# A nanobody against an aldolase, swap by swap

The target was 2,4-dihydroxyhept-2-ene-1,7-dioic acid aldolase from Gammaproteobacteria, possibly a single domain of it.

Target sequence: MFQAQTTVQAQKADKYIKTLAKHFSKKVTVENNEGVSKIIFSMGTCKMTLNNDTISLHCESSHQDGLEVVKDIISSHLIMLKELRSISIEWQDEMLIKD

Starting nanobody sequence: DVQLVESGGGLVQAGGSLGLSCAASGTSFSPALNGWYRQAPGKQREMVATSSRFGRTRYADSAKGRFTISRDNAKNTVYLQMNSLKPEDTAVYYCNYILVSELLEFATYWGQGTQVTVSS

Here is the predicted structure of the unmutated complex.
Amino acid sequence: MFQAQTTVQAQKADKYIKTLAKHFSKKVTVENNEGVSKIIFSMGTCKMTLNNDTISLHCESSHQDGLEVVKDIISSHLIMLKELRSISIEWQDEMLIKD
Amino acid sequence: DVQLVESGGGLVQAGGSLGLSCAASGTSFSPALNGWYRQAPGKQREMVATSSRFGRTRYADSAKGRFTISRDNAKNTVYLQMNSLKPEDTAVYYCNYILVSELLEFATYWGQGTQVTVSS
Repeated sequence: MFQAQTTVQAQKADKYIKTLAKHFSKKVTVENNEGVSKIIFSMGTCKMTLNNDTISLHCESSHQDGLEVVKDIISSHLIMLKELRSISIEWQDEMLIKD
Repeated sequence: DVQLVESGGGLVQAGGSLGLSCAASGTSFSPALNGWYRQAPGKQREMVATSSRFGRTRYADSAKGRFTISRDNAKNTVYLQMNSLKPEDTAVYYCNYILVSELLEFATYWGQGTQVTVSS
């Protein structure tokens, strides 16, 4: 399983995570449990967690290329939010267990 | 209707260099990921290099320090510069594009391949 994570900060983080979850739910499955929104793409997943003004994003895929695509989808949607328009998103990749 | 055309393959002596290019037509979308892959006779296709839309590159260990992936978005073209070539680099080289639609559907497109042969 390949995974990557990042955090972004915004004053409107609570509004932004709800906006993202709603936007994605029109296109793919989004599961909301206990303050975590899990977005389910065909090539992987992303979990969004709110902590005060921070949105934590944790992406996973069974394939390296799938992980890069999930990261691209998330990055391109984050930069459409006003407070995040000019940020440079730094992903921290972690290759956990190769089956 | 997306088409990818590789070019730049050929025969080269060990230690030499080749530049490959892959031009895409039939799309105005910026790809989420571009890649170069290769397949030697009797082996599975393997990743050589990838480049993301946000500038992140990845290389196979066998390619690090010798190969450089780059892209020209205005020409919808991805490149692979191969230096210090070894006979072990002999393979058919394929490019790919991964596009993501506004509906978050992805599609992978492959070129037909270009032969690279490195003589000793």

Residues are numbered sequentially along each chain, without an antibody numbering scheme. All structures and binding effects here are model predictions, and experiments might show otherwise.

The site was largely helical. The target's acidic D65, E68 and D72 lay beside nonpolar V69 and I73 and faced the binder's CDR1, CDR2 and nearby framework. The binder's CDR3 reached a mostly hydrophobic patch formed by the target's F24, V28, F41, M43 and I73, with H23, K27 and H77 nearby. Every swap below was made in the binder.

## Round 1: T50Y and R53H

Both swaps fell in CDR2, where T50 grazed the target's D65 and R53 formed a salt bridge with its D72. The variant was predicted to bind far worse than the start and was dropped.

No reliable binding pose emerged. Tyrosine may have been too bulky for the space near D65, but its effect could not be separated from that of the histidine.

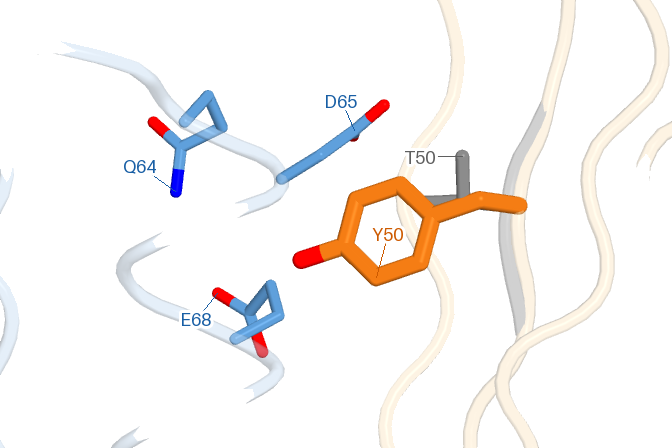
T50Y laid onto the earlier pose near Q64, D65 and E68, with the old side chain gray, the new one orange and target residues blue. Throughout, dashed lines are the polar contacts of just the one model drawn; only those that persist from model to model count as bonds in the text.

## Round 2: G55S and F106E

In CDR2, G55 had no lasting contact, while F106 in CDR3 rested against the target's M43. Together the swaps were predicted to strengthen binding, and both were kept.

S55 hydrogen-bonded to the target's E68 and K71, and E106 still lay against M43. The binder's F54 gained contact with the target's I79, while its R56 lost both a salt bridge to D93 and an unfavorable proximity to K71. The serine's new bonds plausibly helped, though neither swap was tested alone.

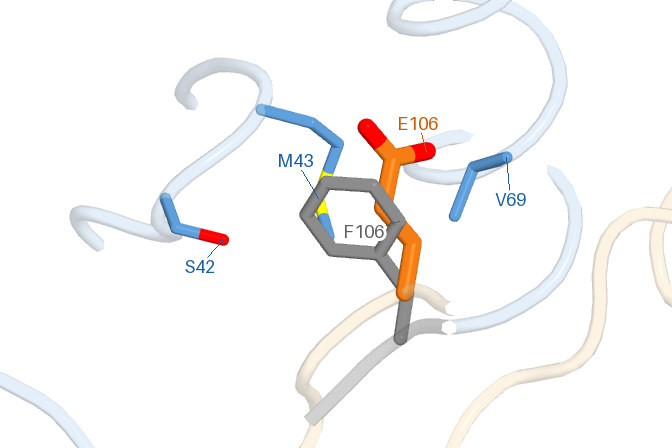
F106E beside the target's S42, M43 and V69.

## Round 3: L104Y and T108N

L104 in CDR3 nestled among the target's F24, K27, V28, F41 and I73, whereas T108 stayed clear of the interface. This pair was predicted to bind better, and it became the best design so far.

Y104 retained the leucine's contacts, packed against H77, and hydrogen-bonded to both H23 and H77. N108 remained out of contact. Tyrosine was the likelier contributor, since its ring suits a hydrophobic pocket and its hydroxyl can pair with histidines at the rim.

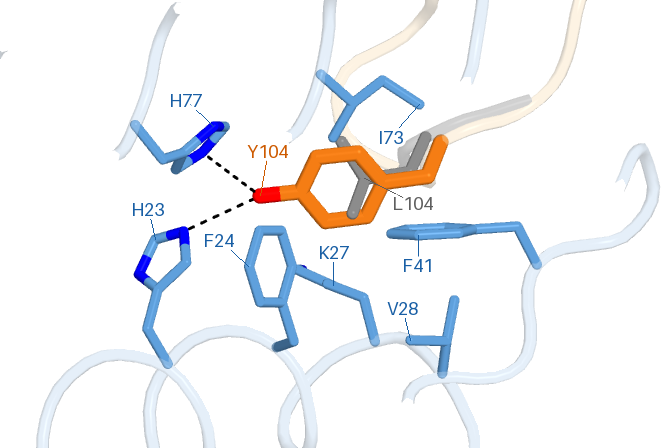
L104Y among the target's H23, F24, K27, V28, F41, I73 and H77.

## Round 4: R58L, Y104R and E106V

R58 in CDR2 leaned on the target's Q64, Y104 filled the pocket, and E106 touched M43 and V69. Predicted binding weakened sharply, so the round 3 design stayed.

The model could not place this variant with confidence. A charged arginine would be a poor match for the nonpolar pocket, although the other swaps may have contributed.

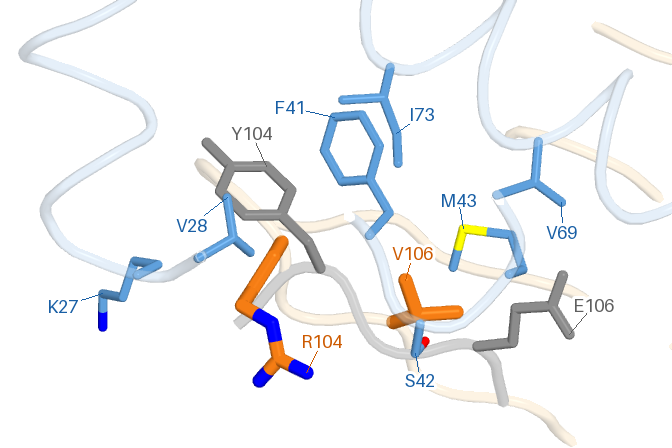
Y104R and E106V near the target's K27, V28, F41, M43, V69 and I73.

## Round 5: S52G, L103N and E106P

S52 only brushed the target's E68, L103 lay along K27, and E106 sat against M43 and V69. The combination was predicted to strengthen binding, and all three swaps were carried forward.

G52 had no stable contact, N103 hydrogen-bonded to K27, and P106 kept the M43 contact. The binder's E105 gained a hydrogen bond to the target's S42, while S55 lost its bond to K71. Proline may have stiffened CDR3 in a useful shape, and asparagine offered the lysine a polar partner, but the credit could not be divided.

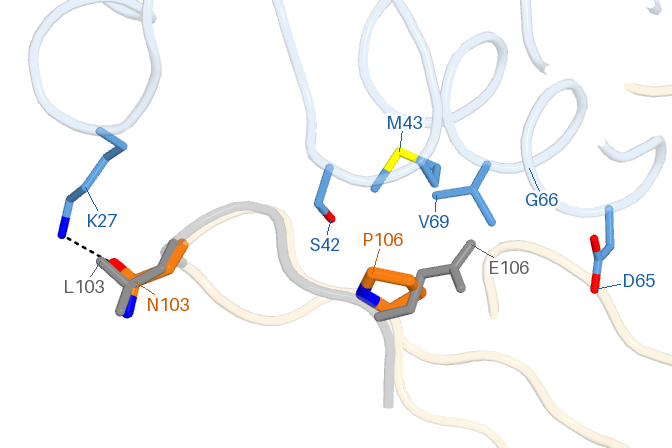
E106P and L103N with the target's K27, S42, M43 and V69.

## Round 6: F29I and R53A

F29 in CDR1 had no persistent contact, and R53 still paired with the target's D72. Predicted binding was essentially unchanged, and the round 5 design was retained.

Neither I29 nor A53 engaged the target. The salt bridge therefore seemed dispensable, perhaps because water competes well for exposed charges. In hindsight, losing it was unlikely to explain round 1.

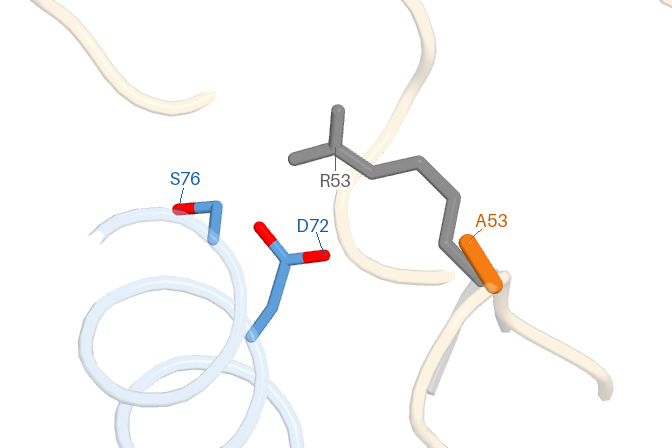
R53A near the target's D72 and S76.

## Round 7: R53P and S55K

These swaps replaced the arginine paired with the target's D72 and the serine bonded to its E68. The result was predicted to bind worse and was set aside.

P53 touched D72, but K55 found no partner despite the acidic surroundings. The binder's R56 formed a salt bridge with E68 while approaching the like-charged K71. Since alanine had been tolerated at 53, the lost serine bond or proline's constraint on the backbone was the more plausible cost.

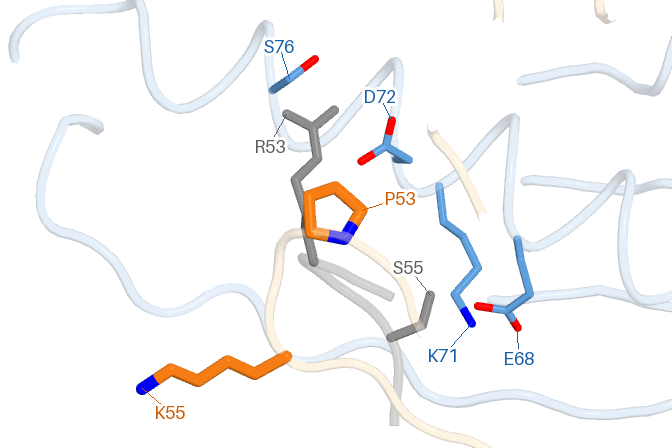
R53P and S55K near the target's E68, K71, D72 and S76.

## Round 8: I98L and V100T

In CDR3, I98 skimmed the target's D65 and V69, and V100 pressed against I73. The swaps were predicted to weaken binding and were not adopted.

L98 now packed against D65 and V69, and T100 against V69 and I73, while the binder's L33 lost contact with D65. Added contact did not mean a better fit, possibly because threonine brought a hydroxyl onto a nonpolar surface.

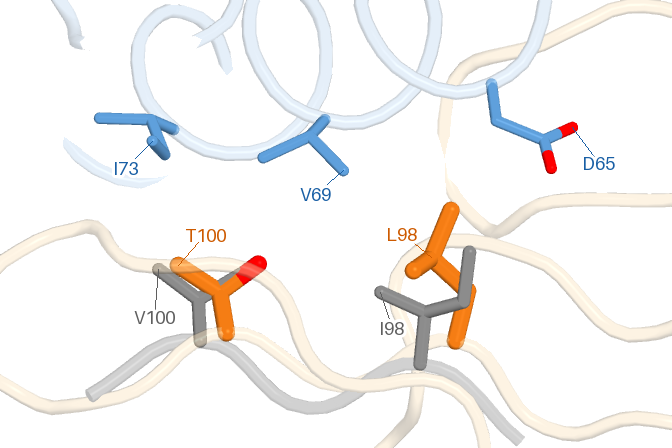
V100T and I98L against the target's D65, V69 and I73.

## Round 9: V100N and Y104M

V100 lay against the target's I73, and Y104 spanned the pocket out to H23 and H77. A large loss of binding was predicted, leaving the best design so far unchanged.

N100 kept the I73 contact and hydrogen-bonded to D72. M104 touched F24, F41 and I73 but missed K27, V28 and both histidines. The new bond apparently could not offset a less completely filled pocket and a more polar residue at 100.

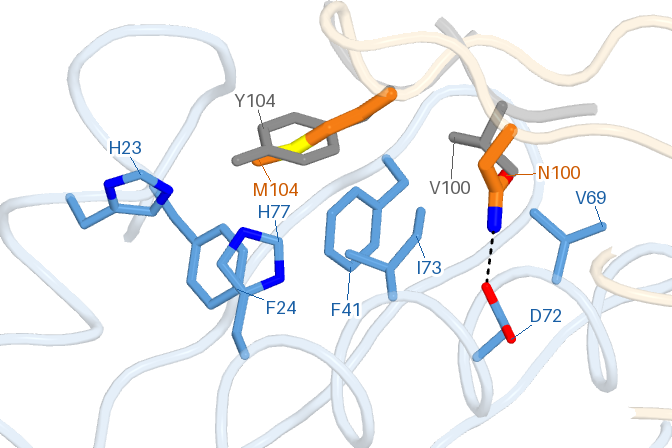
Y104M and V100N with the target's H23, F24, F41, D72, I73 and H77.

## Round 10: R53A, I98L and V100T

This round combined the round 8 pair, beside the target's D65, V69 and I73, with removal of the D72 salt bridge. It was predicted to bind worse and was discarded.

L98 and T100 packed as in round 8, A53 made no contact, and the binder's F54 lost its touch on I79. Given round 6, the CDR3 pair was the probable cause.

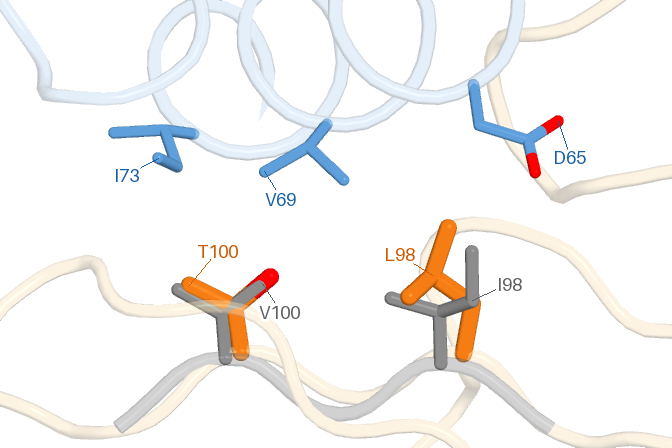
I98L and V100T beside the target's D65, V69 and I73.

## Round 11: S55D, R58G and Y104R

S55 bonded to the target's E68, R58 rested on Q64, and Y104 occupied the pocket. The variant, predicted to bind far worse, was rejected.

The nanobody shifted on the target. D55 and G58 were out of contact, and R104 left the pocket, making a backbone hydrogen bond with S42. Losing the tyrosine anchor probably mattered, and aspartate may also have been repelled by E68.

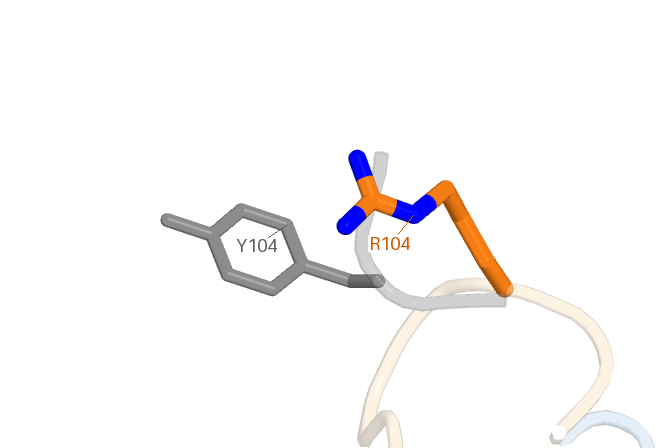
Y104R with the old binder laid onto the new pose, where no target residue is close enough to be drawn.

## Round 12: L33H, R58Y and Y104W

L33 in CDR1 touched the target's D65 and E68, R58 touched Q64, and Y104 bonded to the histidines. These swaps were predicted to weaken binding greatly, and none was kept.

H33 preserved the leucine's contacts, and Y58 hydrogen-bonded to D93. W104 stayed in the pocket but bonded to neither histidine. An aromatic ring alone may not have been enough, though the accompanying swaps left this uncertain.

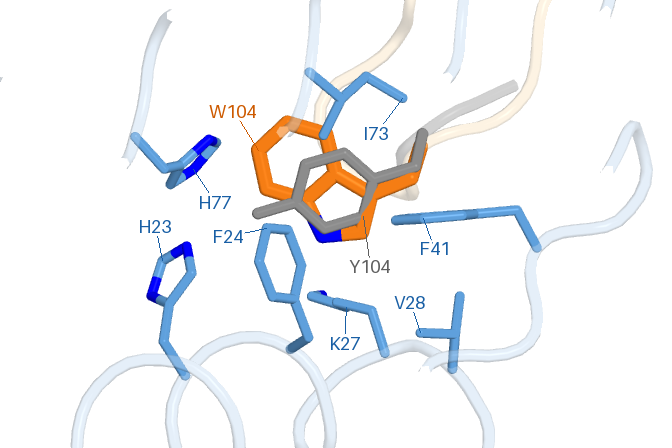
Y104W among the target's H23, F24, K27, V28, F41, I73 and H77.

## Round 13: N103R and Y104R

N103 bonded to the target's K27, next to Y104 in the pocket. With arginine at both positions, the nanobody was predicted to bind much worse, and the round 5 design remained.

R103 scarcely reached K27, and R104 lost steady contact altogether. The binder's E102 picked up a salt bridge with K27 and a hydrogen bond with H77, which apparently could not replace the tyrosine's packing.

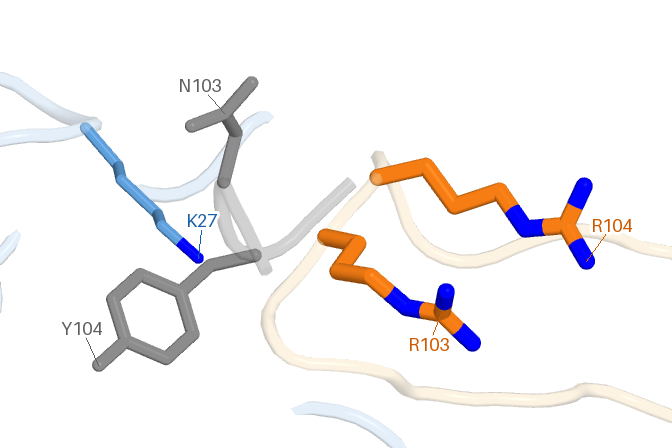
Y104R and N103R near the target's K27, with the old binder laid onto the new pose.

## Round 14: V100A and Y104R

V100 and Y104 both packed against the target's I73, the tyrosine also filling the pocket. Binding was predicted to weaken steeply, and the pair was dropped.

A100 still touched I73, while R104 again made only a backbone hydrogen bond with S42. The binder's E102 moved against F24 and K27, and the hydrogen bonds of N103 and E105 disappeared. Removing the tyrosine seemed to rearrange the surrounding loop.

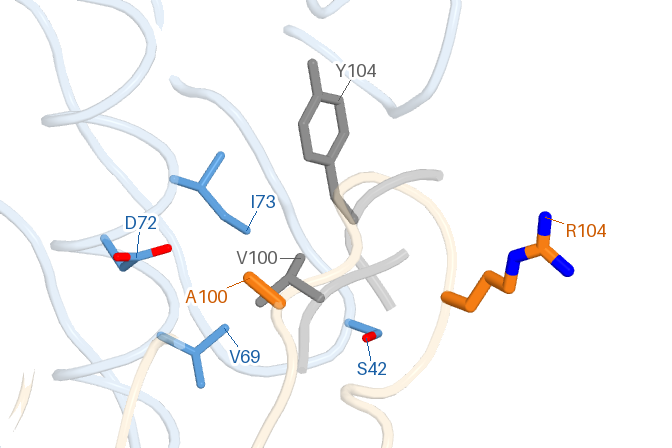
Y104R and V100A near the target's S42, V69, D72 and I73, with the old binder laid onto the new pose.

## Round 15: E102L and Y104K

E102 made glancing contact with the target's K27, close to the pocket holding Y104. This variant was predicted to bind far worse and went no further.

L102 packed against F24 and K27, but K104 had no lasting contact. Like arginine, lysine probably cost too much to bury among nonpolar residues.

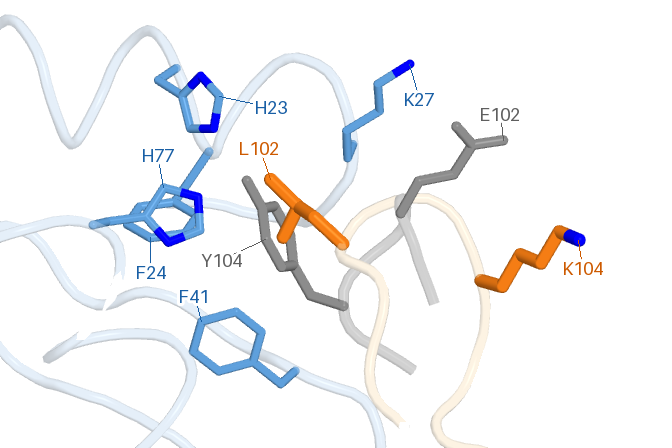
Y104K and E102L near the target's H23, F24, K27, F41 and H77, with the old binder laid onto the new pose.

## Round 16: A32N and P106I

A32 in CDR1 sat against the target's D72, and P106 against M43. Weaker binding was predicted, so neither swap was retained.

N32 added a hydrogen bond to D72, and I106 reached V69 as well as M43. These contacts did not account for the decline. Crowding at 32 or loss of the proline's rigidity might have been responsible.

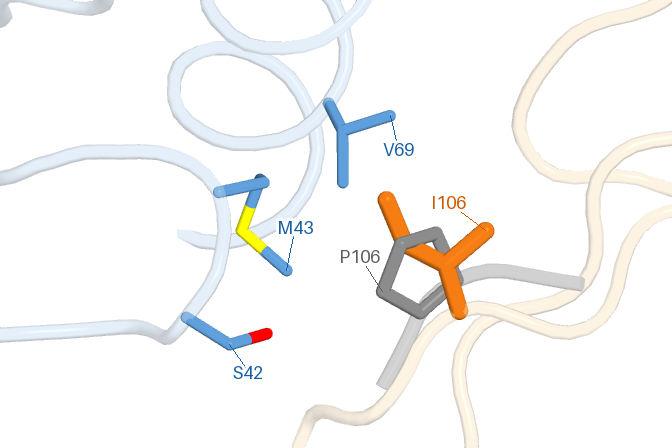
P106I beside the target's S42, M43 and V69.

## Round 17: R58L and N103F

R58 lay against the target's Q64, and N103 hydrogen-bonded to K27. The pair was predicted to weaken binding and was not carried forward.

L58 and F103 touched the same partners, but the hydrogen bond was gone. Both swaps put nonpolar groups beside polar target residues, and either may have been costly.

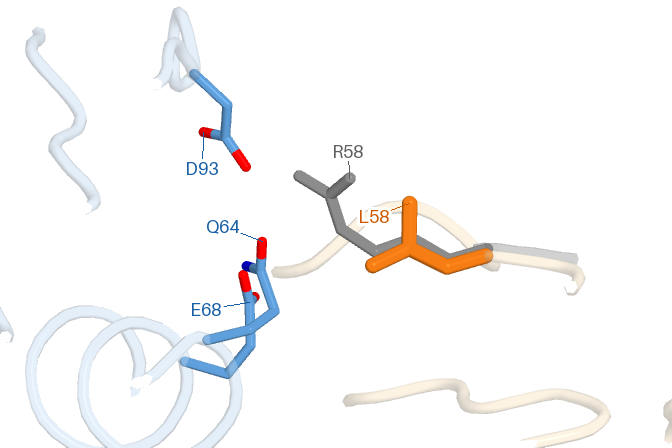
R58L near the target's Q64, E68 and D93.

## The final design

The round 5 design was the best overall. It differed from the start by S52G, G55S, L103N, L104Y, F106P and T108N, and was predicted to bind far better, with a confidently modelled interface.

Final sequence: DVQLVESGGGLVQAGGSLGLSCAASGTSFSPALNGWYRQAPGKQREMVATSGRFSRTRYADSAKGRFTISRDNAKNTVYLQMNSLKPEDTAVYYCNYILVSENYEPANYWGQGTQVTVSS

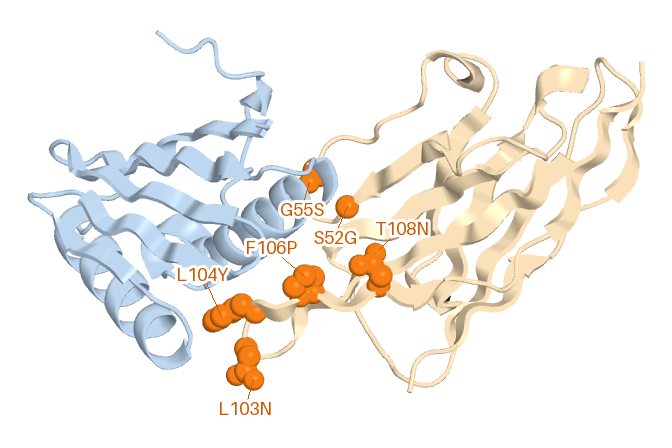
The final complex, with the target pale blue, the binder pale orange and side chains that differ from the start as orange spheres.

## What this target wants from a binder

Above all, the predictions favored tyrosine at binder position 104, packed among the target's F24, K27, V28, F41 and I73 and hydrogen-bonded to H23 and H77. Around it, they favored nonpolar V100 against I73, polar N103 and E105 bonding to K27 and S42, and P106 against M43.

Along the acidic helix, the preferred design had small A32 against D72, L33 against D65 and E68, S55 bonding to E68, and R58 on Q64. The binder's F54 covered D72, S75, S76 and I79, while the R53 salt bridge appeared optional.

The predictions argued most consistently against a positive charge at 104, and variants with methionine or tryptophan there also fared poorly. More tentatively, since swaps always came in groups, they disfavored polar residues at 100, charged residues at 55 and bulk at 50. New contacts elsewhere never made up for losing the tyrosine.